The target was acylphosphatase from Decapoda.

Target sequence: MEVVSLDFEVFGKVQGCNFTKVAKEKADGLGITGWIKNMKTGTVAGRIQGNKTVVDQMVKWLSEEGSPGCHIDRCQLTNQQAIIRPDYPNFSLKF

Starting nanobody (VHH) sequence, numbered sequentially along the chain: DVQLVESGGGLVQPGGSLRLSCAASGFTVSTWTVGWFRQAPGKEREFIGAIIGKKGVLYYAVSEKGRFTISRDNSKNTLYLQMNSLRPEDTAVYYCAAKKSTSIDMTESSFDYWGQGTLVTVSS

Predicted structure:
């Protein structure tokens, strides 16, 4: 079964509003692995891996919904790859 | 009827810059997925990047390494590709492509509409 890997960066008022914590809850519910981190530039970035359907759902959450109290200005995706198996055992917050 | 017409190709020296345009008709660039591919001589068509849906999610292929910027002008229904620091390896026919779906699937076959292409030649 094909696993999709992609990198993301979310711009806007996205720090200080539990974005990374809620993102982990969403990713865990979808079975997505990878990581997410608050960046010093004020953005939130990371990597998600999973089947295409759940990755599509996670991207829509990252770009359109987000956590309560955040404001998403834009989302940028890079580095999409098809891989044989996930590189991460779970979805983790990085500091 | 959906149509895409690329323009702005030409001859440019290494290190130069070029901006390509893709005029769209028959649909609204602000709600579809629109993007750029290129095909170098003897190679398969390669995804460059896209802008997805109303939120304008930007998606870039790893190979462009930040030299290319995709934007759209919703008032002109036009997609742009700004190319900087051009190299001979960027020589290719550049295609604009569109699909109604906002899926992150960026394989060539997932795009339903294509322009005729515009040739970019990078040479001294």
């Amino acid at each position: 079964m094909e696993v999709v890997s992609l990198d993301f960066e979310v711009f806007g008022k996205v720090q200080g509003c539990n974005f990374t914590k809620v993102a982990k809850e969403k990713a865990d519910g979808l079975g997505i692995t990878g990581w997410i981190k608050n960046m010093k530039t004020g953005t939130v970035a990371g990597r998600i891996q999973g089947n295409k359907t759940v990755v599509d759902q996670m991207v829509k959450w990252l770009s359109e919904e987000g956590s309560p109290g955040c404001h998403i200005d834009r989302c940028q995706l890079t580095n999409q790859q098809a891989i044989i198996r996930p590189d991460y055992p779970n979805f983790s917050l990085k500091f | 009827d959906v149509q895409l017409v690329e323009s702005g190709g030409g001859l440019v020296q290494p290190g130069g810059s070029l901006r390509l345009s893709c005029a769209a008709s028959g649909f609204t660039v602000s709600t579809w997925t629109v993007g750029w591919f290129r095909q170098a001589p003897g190679k398969e068509r390669e995804f460059i990047g896209a802008i997805i849906g109303k939120k304008g999610v930007l998606y870039y292929a790893v190979s462009e390494k930040g030299r290319f910027t995709i934007s759209r002008d919703n008032s002109k229904n036009t997609l742009y590709l700004q190319m900087n620091s051009l190299r001979p390896e960027d020589t290719a026919v550049y295609y604009c492509a569109a699909k109604k779906s906002t899926s992150i699937d960026m394989t060539e076959s997932s795009f339903d509409y294509w322009g005729q292409g515009t040739l970019v030649t990078v040479s001294s």

All structures and binding effects described here were predicted by computation, and none was measured in a laboratory.

## Design 1: Y59M

The CDR2 substitution Y59M was predicted to be beneficial, and this design replaced the starting nanobody as the reference. Binder Tyr59 had packed against target Leu77 and Gln80 and hydrogen-bonded to the latter. Methionine kept the packing without the bond, while binder Ile104 gained a backbone hydrogen bond to target Gln80. A flexible nonpolar side chain apparently suited this spot.

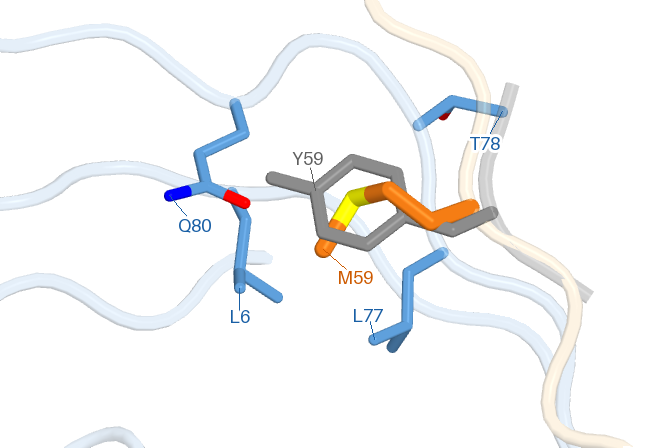
Y59M beside target Leu6, Leu77, Thr78 and Gln80, with the old side chain gray, the new one orange and target residues blue. Only one of the repeated predictions is pictured each time, with dashes for its possible hydrogen bonds; the text follows the consensus of the predictions, so the two can differ.

## Design 2: M59L

M59L was predicted to be neutral, so the reference kept methionine. Leucine lay against the same target residues, Leu77 and Gln80, and binder Thr102 gained a hydrogen bond to target Lys60. The two similarly sized nonpolar side chains seemed interchangeable here.

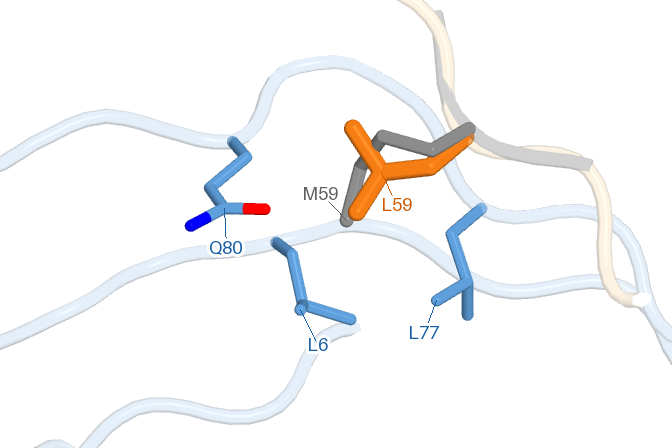
M59L with target Leu6, Leu77 and Gln80.

## Design 3: I104M

In CDR3, I104M was predicted to be strongly deleterious. Isoleucine had packed against Val55, Asp56 and Val59 of the target helix, with backbone hydrogen bonds to target Asp56 and Gln80. The variant could not be placed reliably on the target, leaving no new contacts to explain the result.

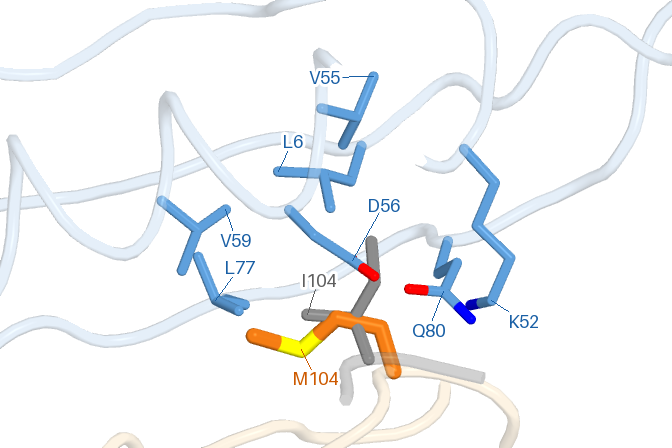
I104M among target residues including Val55, Asp56, Val59 and Gln80.

## Design 4: L58Y

Predicted affinity was essentially unchanged by L58Y, which was not carried forward. Tyrosine preserved this CDR2 position's backbone hydrogen bonds with target Cys75 and Leu77 and its packing against Gln76. The ring also reached target Arg74, with no evident benefit.

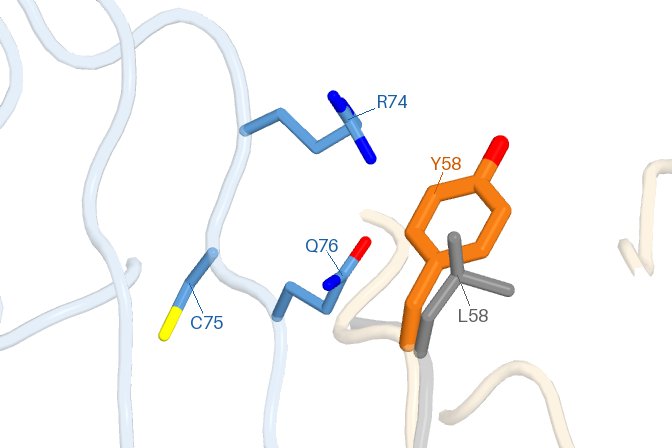
L58Y with target Arg74, Cys75 and Gln76.

## Design 5: V57Y

The neighbouring substitution V57Y was predicted to be highly damaging. Binder Val57 had rested on Cys75 and Leu77 of the target strand, whereas the tyrosine variant yielded no dependable binding arrangement. The ring may have been too large for the site.

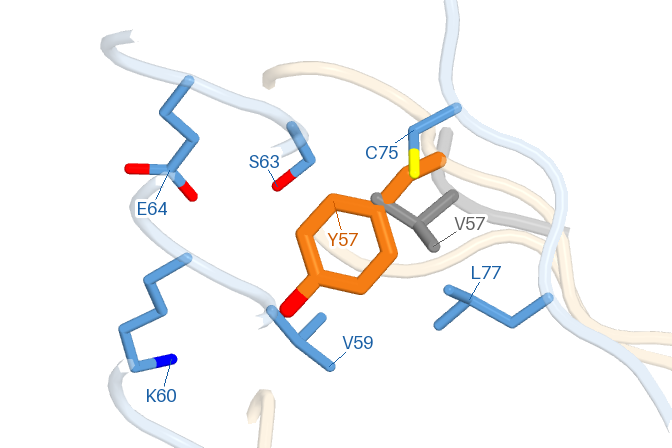
V57Y among target residues including Val59, Ser63, Cys75 and Leu77.

## Design 6: L58T

With L58T the modelled interaction became much stronger, and this design became the reference. Threonine gave up leucine's packing against target Gln76 but kept the backbone bonds with Cys75 and Leu77. Binder Met59 now reached target Leu6, and binder framework residues Tyr60 and Val62 each formed a backbone-to-backbone hydrogen bond with target Gln80. Packing was lost between binder Tyr60 and target Gln76 and Thr78, and between binder Ile104 and target Val55.

Threonine branches at its β-carbon and favors an extended backbone, so it may have helped this segment pair further along the target strand.

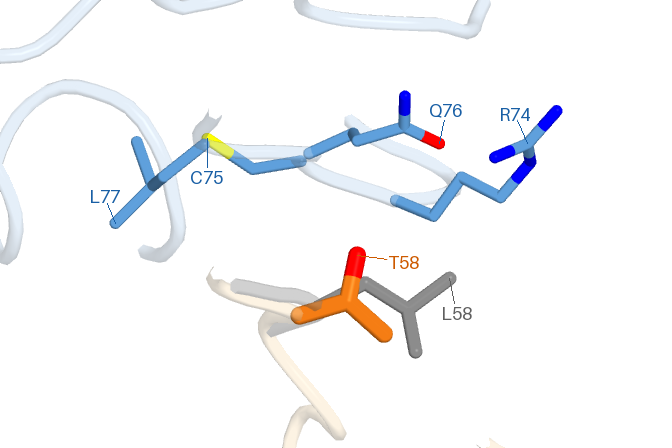
L58T with target Arg74, Cys75, Gln76 and Leu77.

## Design 7: I104R

I104R was expected to reduce affinity sharply. Arginine exchanged isoleucine's packing against target Asp56 and Val59 for a salt bridge with Asp56, plus hydrogen bonds and packing with Gln80. The nanobody shifted and lost the contacts with target Leu6 and Gln80 that had appeared with L58T. The new polar bonds apparently could not replace a nonpolar fit against the helix.

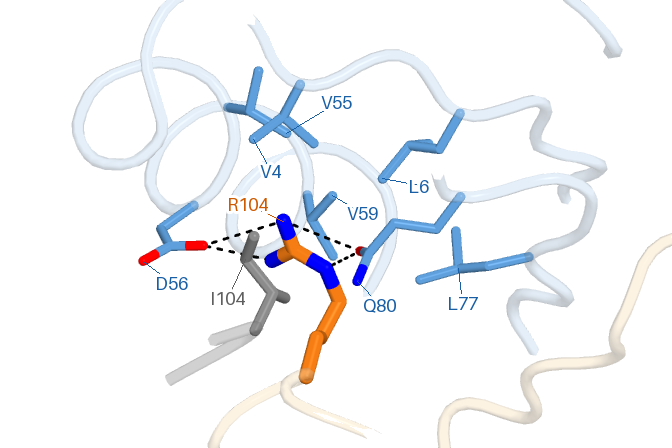
I104R among target residues including Val55, Asp56, Val59 and Gln80.

## Design 8: D105E

Predicted affinity was far lower after the CDR3 substitution D105E. Glutamate retained aspartate's salt bridge with target Lys52 but no longer packed against it. Binder Ile104 regained target Val55, while the contacts that came with L58T disappeared. Since the charge was unchanged, the extra length was the likely problem.

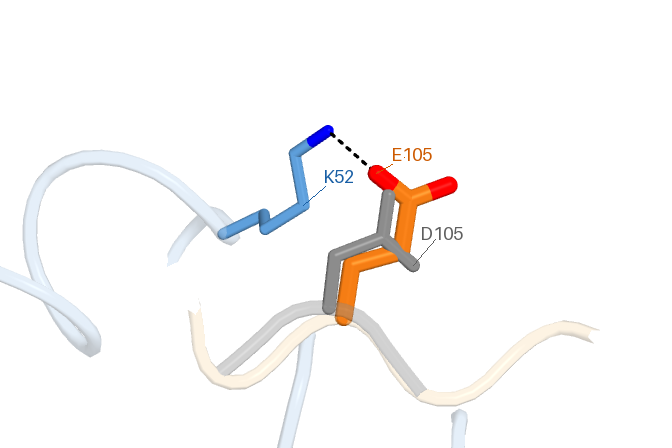
D105E with target Lys52.

## Design 9: T102K

T102K, also in CDR3, made the modelled interaction much weaker. Threonine had formed a backbone hydrogen bond to target Lys60, whereas lysine found no lasting partner. Binder Ile104 gained contacts with target Val55 and Gln80, but those introduced with L58T were again lost. Repulsion from target Lys60 was one possible cause, and an altered loop shape another.

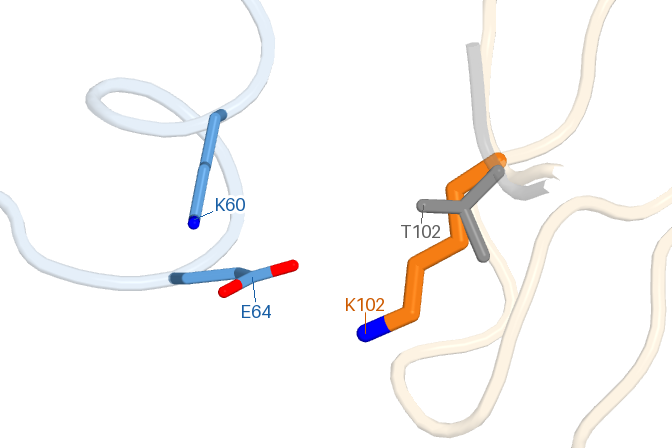
T102K with target Lys60 and Glu64.

## Design 10: S103G

S103G was predicted to be strongly deleterious. Serine had only grazed target Asp56 and Lys60, and glycine brushed Asp56 alone. Despite some added packing elsewhere, binder Met59, Tyr60 and Thr102 lost their contacts with target Leu6, Gln80 and Lys60, respectively. With so little direct contact at stake, glycine may have acted by making CDR3 too flexible.

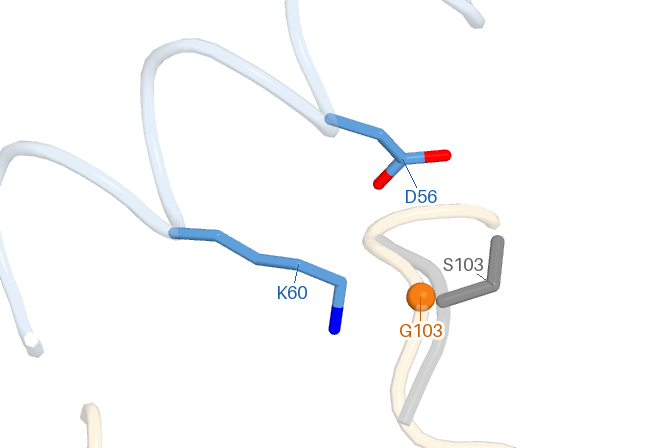
S103G with target Asp56 and Lys60.

## Design 11: D105P

D105P was expected to reduce affinity. Proline packed against target Lys52 and Gln80 but could not form aspartate's salt bridge with Lys52, and the contacts gained with L58T vanished. New ones, including a hydrogen bond from binder Ser103 to target Lys52 and packing of binder Ile104 against target Leu6, may explain why the penalty was smaller than with glutamate.

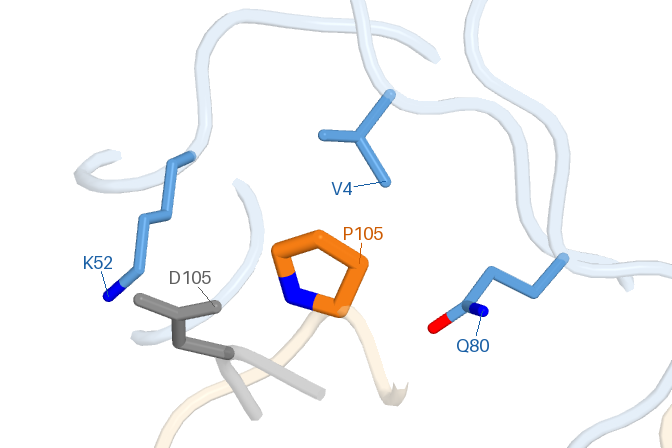
D105P with target Val4, Lys52 and Gln80.

## Design 12: T102N

T102N gave a much lower predicted affinity. Asparagine lost the backbone bond to target Lys60 and made no stable contact of its own. Although some packing appeared elsewhere, binder Met59 left target Leu6, and binder Tyr60 lost its backbone bonds with target Asn79 and Gln80. Because asparagine is uncharged, repulsion alone could not account for this position's sensitivity.

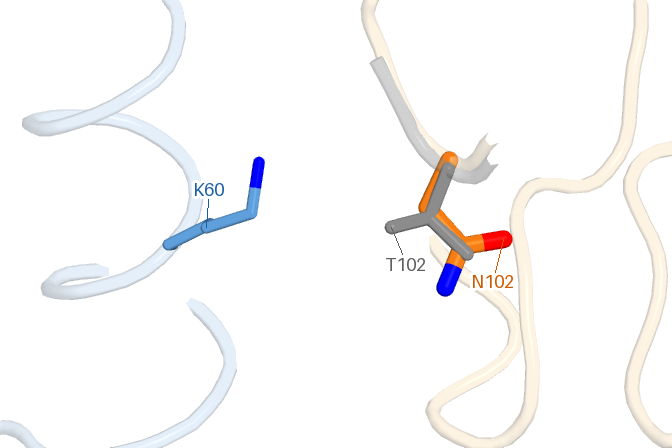
T102N with target Lys60.

## Design 13: V57I

The modelled interaction weakened with V57I. Like valine, isoleucine packed against target Leu77, but it touched Ser63 on the target helix in place of Cys75 on the strand. A penalty for one added carbon suggested a site with little spare room.

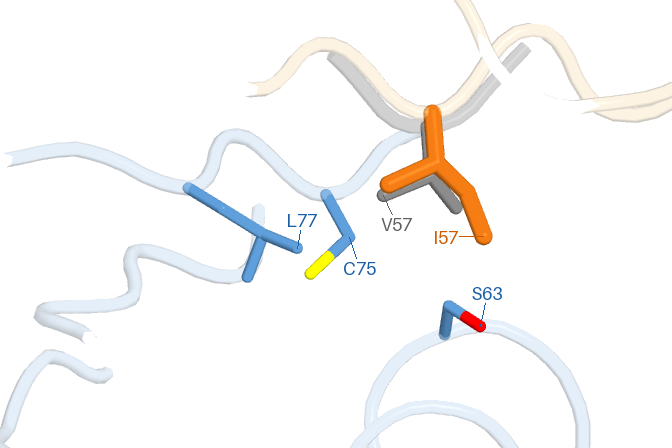
V57I with target Ser63, Cys75 and Leu77.

## Design 14: T102Y

T102Y was predicted to be highly damaging. Tyrosine held no consistent contact with the target, the bond to target Lys60 was lost, and the wider changes matched those of T102K. Charged, polar and aromatic replacements had thus fared alike, suggesting that the small, branched threonine set the local backbone shape.

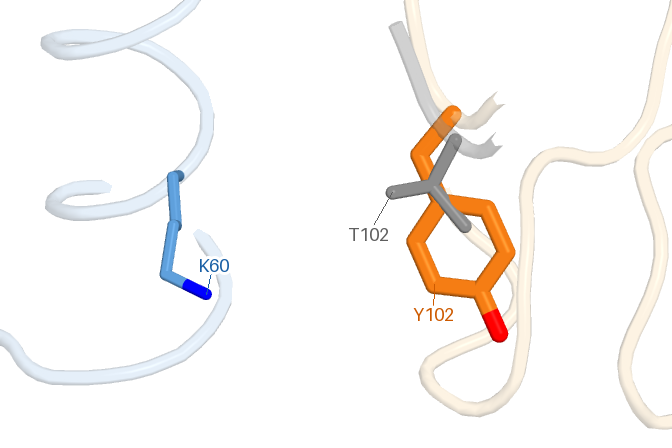
T102Y with target Lys60.

## Design 15: S103F

S103F was expected to enhance affinity, and it joined Y59M and L58T in the reference. Where serine had scarcely reached the helix, phenylalanine lay against target Lys52, Thr53 and Asp56, with no contacts changing elsewhere. The ring probably covered the nonpolar portions of these polar residues, enlarging the interface without disturbing it.

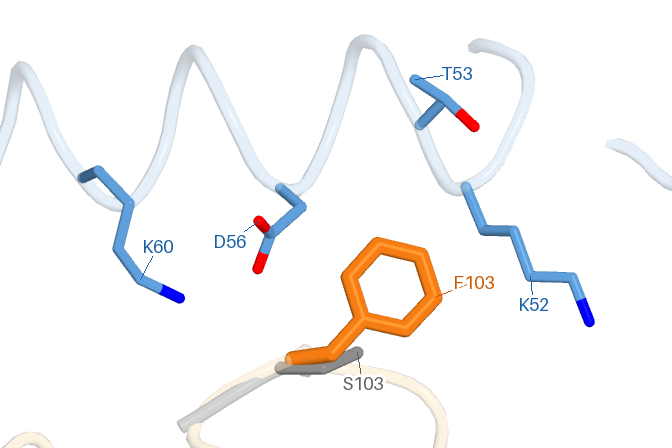
S103F with target Lys52, Thr53, Asp56 and Lys60.

## Design 16: V57Y

V57Y, now made in a binder carrying Thr58 and Phe103, was again predicted to be strongly deleterious. Tyrosine kept valine's contacts with target Cys75 and Leu77 and added Val59 and Ser63. However, binder Met59 lost target Leu6, and binder Tyr60 and Val62 lost their backbone bonds with target Gln80. The ring may have pried the paired segments apart even as it gained local contacts.

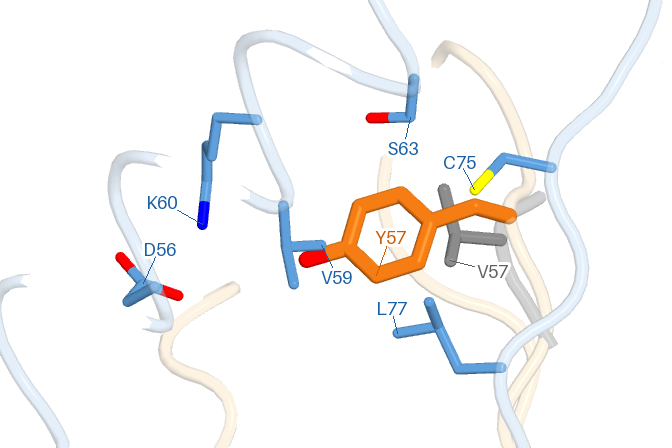
V57Y with target Asp56, Val59, Lys60, Ser63, Cys75 and Leu77.

## Design 17: V57T

V57T was predicted to be tolerated but offered no gain, so the reference kept valine. Threonine, which has nearly the same shape, likewise packed against target Cys75 and Leu77. Together with the isoleucine and tyrosine results, this suggested that size mattered more here than strict hydrophobicity.

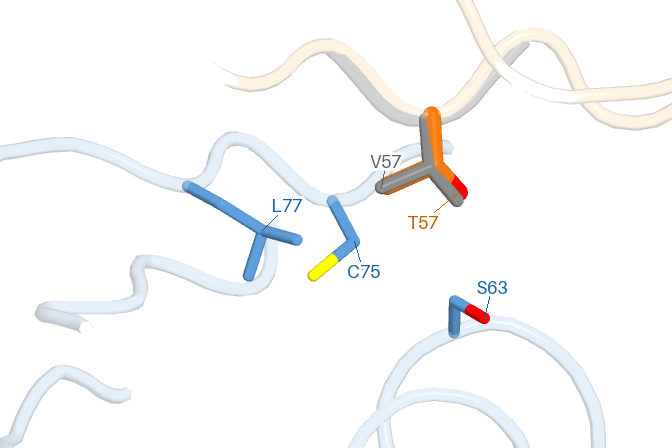
V57T with target Ser63, Cys75 and Leu77.

## Design 18: F103K

Predicted affinity fell steeply with F103K. Lysine kept only target Asp56 among phenylalanine's partners, and formed no salt bridge with it. Binder Ile104 gained a backbone bond to target Gln80, but binder Met59 lost target Leu6 and binder Tyr60 lost its bonds with target Asn79 and Gln80. A slender charged chain seemed a poor substitute for the broad ring.

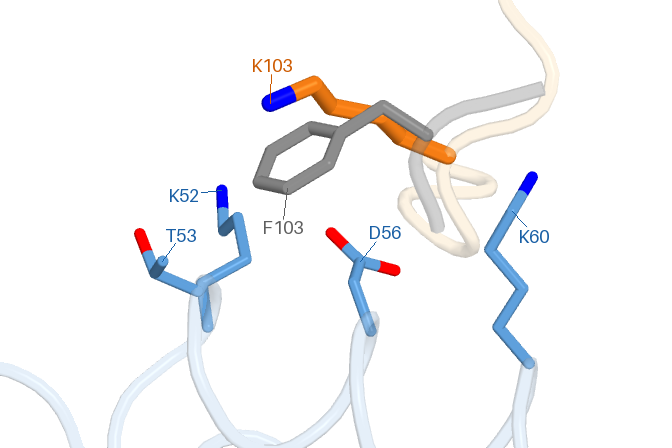
F103K with target Lys52, Thr53, Asp56 and Lys60.

## Final design and target preferences

Design 15, carrying Y59M, L58T and S103F, was the best overall. Its interface was modelled with confidence, and its predicted affinity was far higher than that of the starting nanobody.

Final sequence: DVQLVESGGGLVQPGGSLRLSCAASGFTVSTWTVGWFRQAPGKEREFIGAIIGKKGVTMYAVSEKGRFTISRDNSKNTLYLQMNSLRPEDTAVYYCAAKKSTFIDMTESSFDYWGQGTLVTVSS

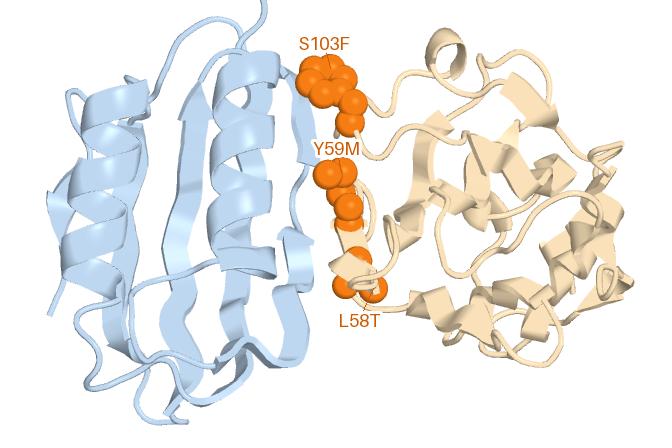
The final complex, with the target pale blue, the binder pale orange and the side chains changed by Y59M, L58T and S103F as orange spheres.

Along target Cys75 to Gln80, the predictions favored backbone pairing through binder Thr58, Tyr60 and Val62. Threonine served better at binder position 58 than leucine or tyrosine, even though those made more side-chain contact. Binder position 57 called for a small branched residue, valine or threonine, and position 59 for a medium-sized nonpolar one, methionine or, as tested before L58T, leucine.

Against the target helix, the predictions favored a CDR3 with threonine at 102 near target Lys60, phenylalanine at 103 over Lys52, Thr53 and Asp56, isoleucine at 104 against Asp56 and Val59, and the short acidic aspartate at 105 paired with Lys52. They argued against larger residues at binder position 57, glycine or lysine at 103, and every replacement tried at 102, 104 and 105. More broadly, they disfavored gaining local contacts at the expense of packing against target Leu6 and backbone pairing with target Gln80.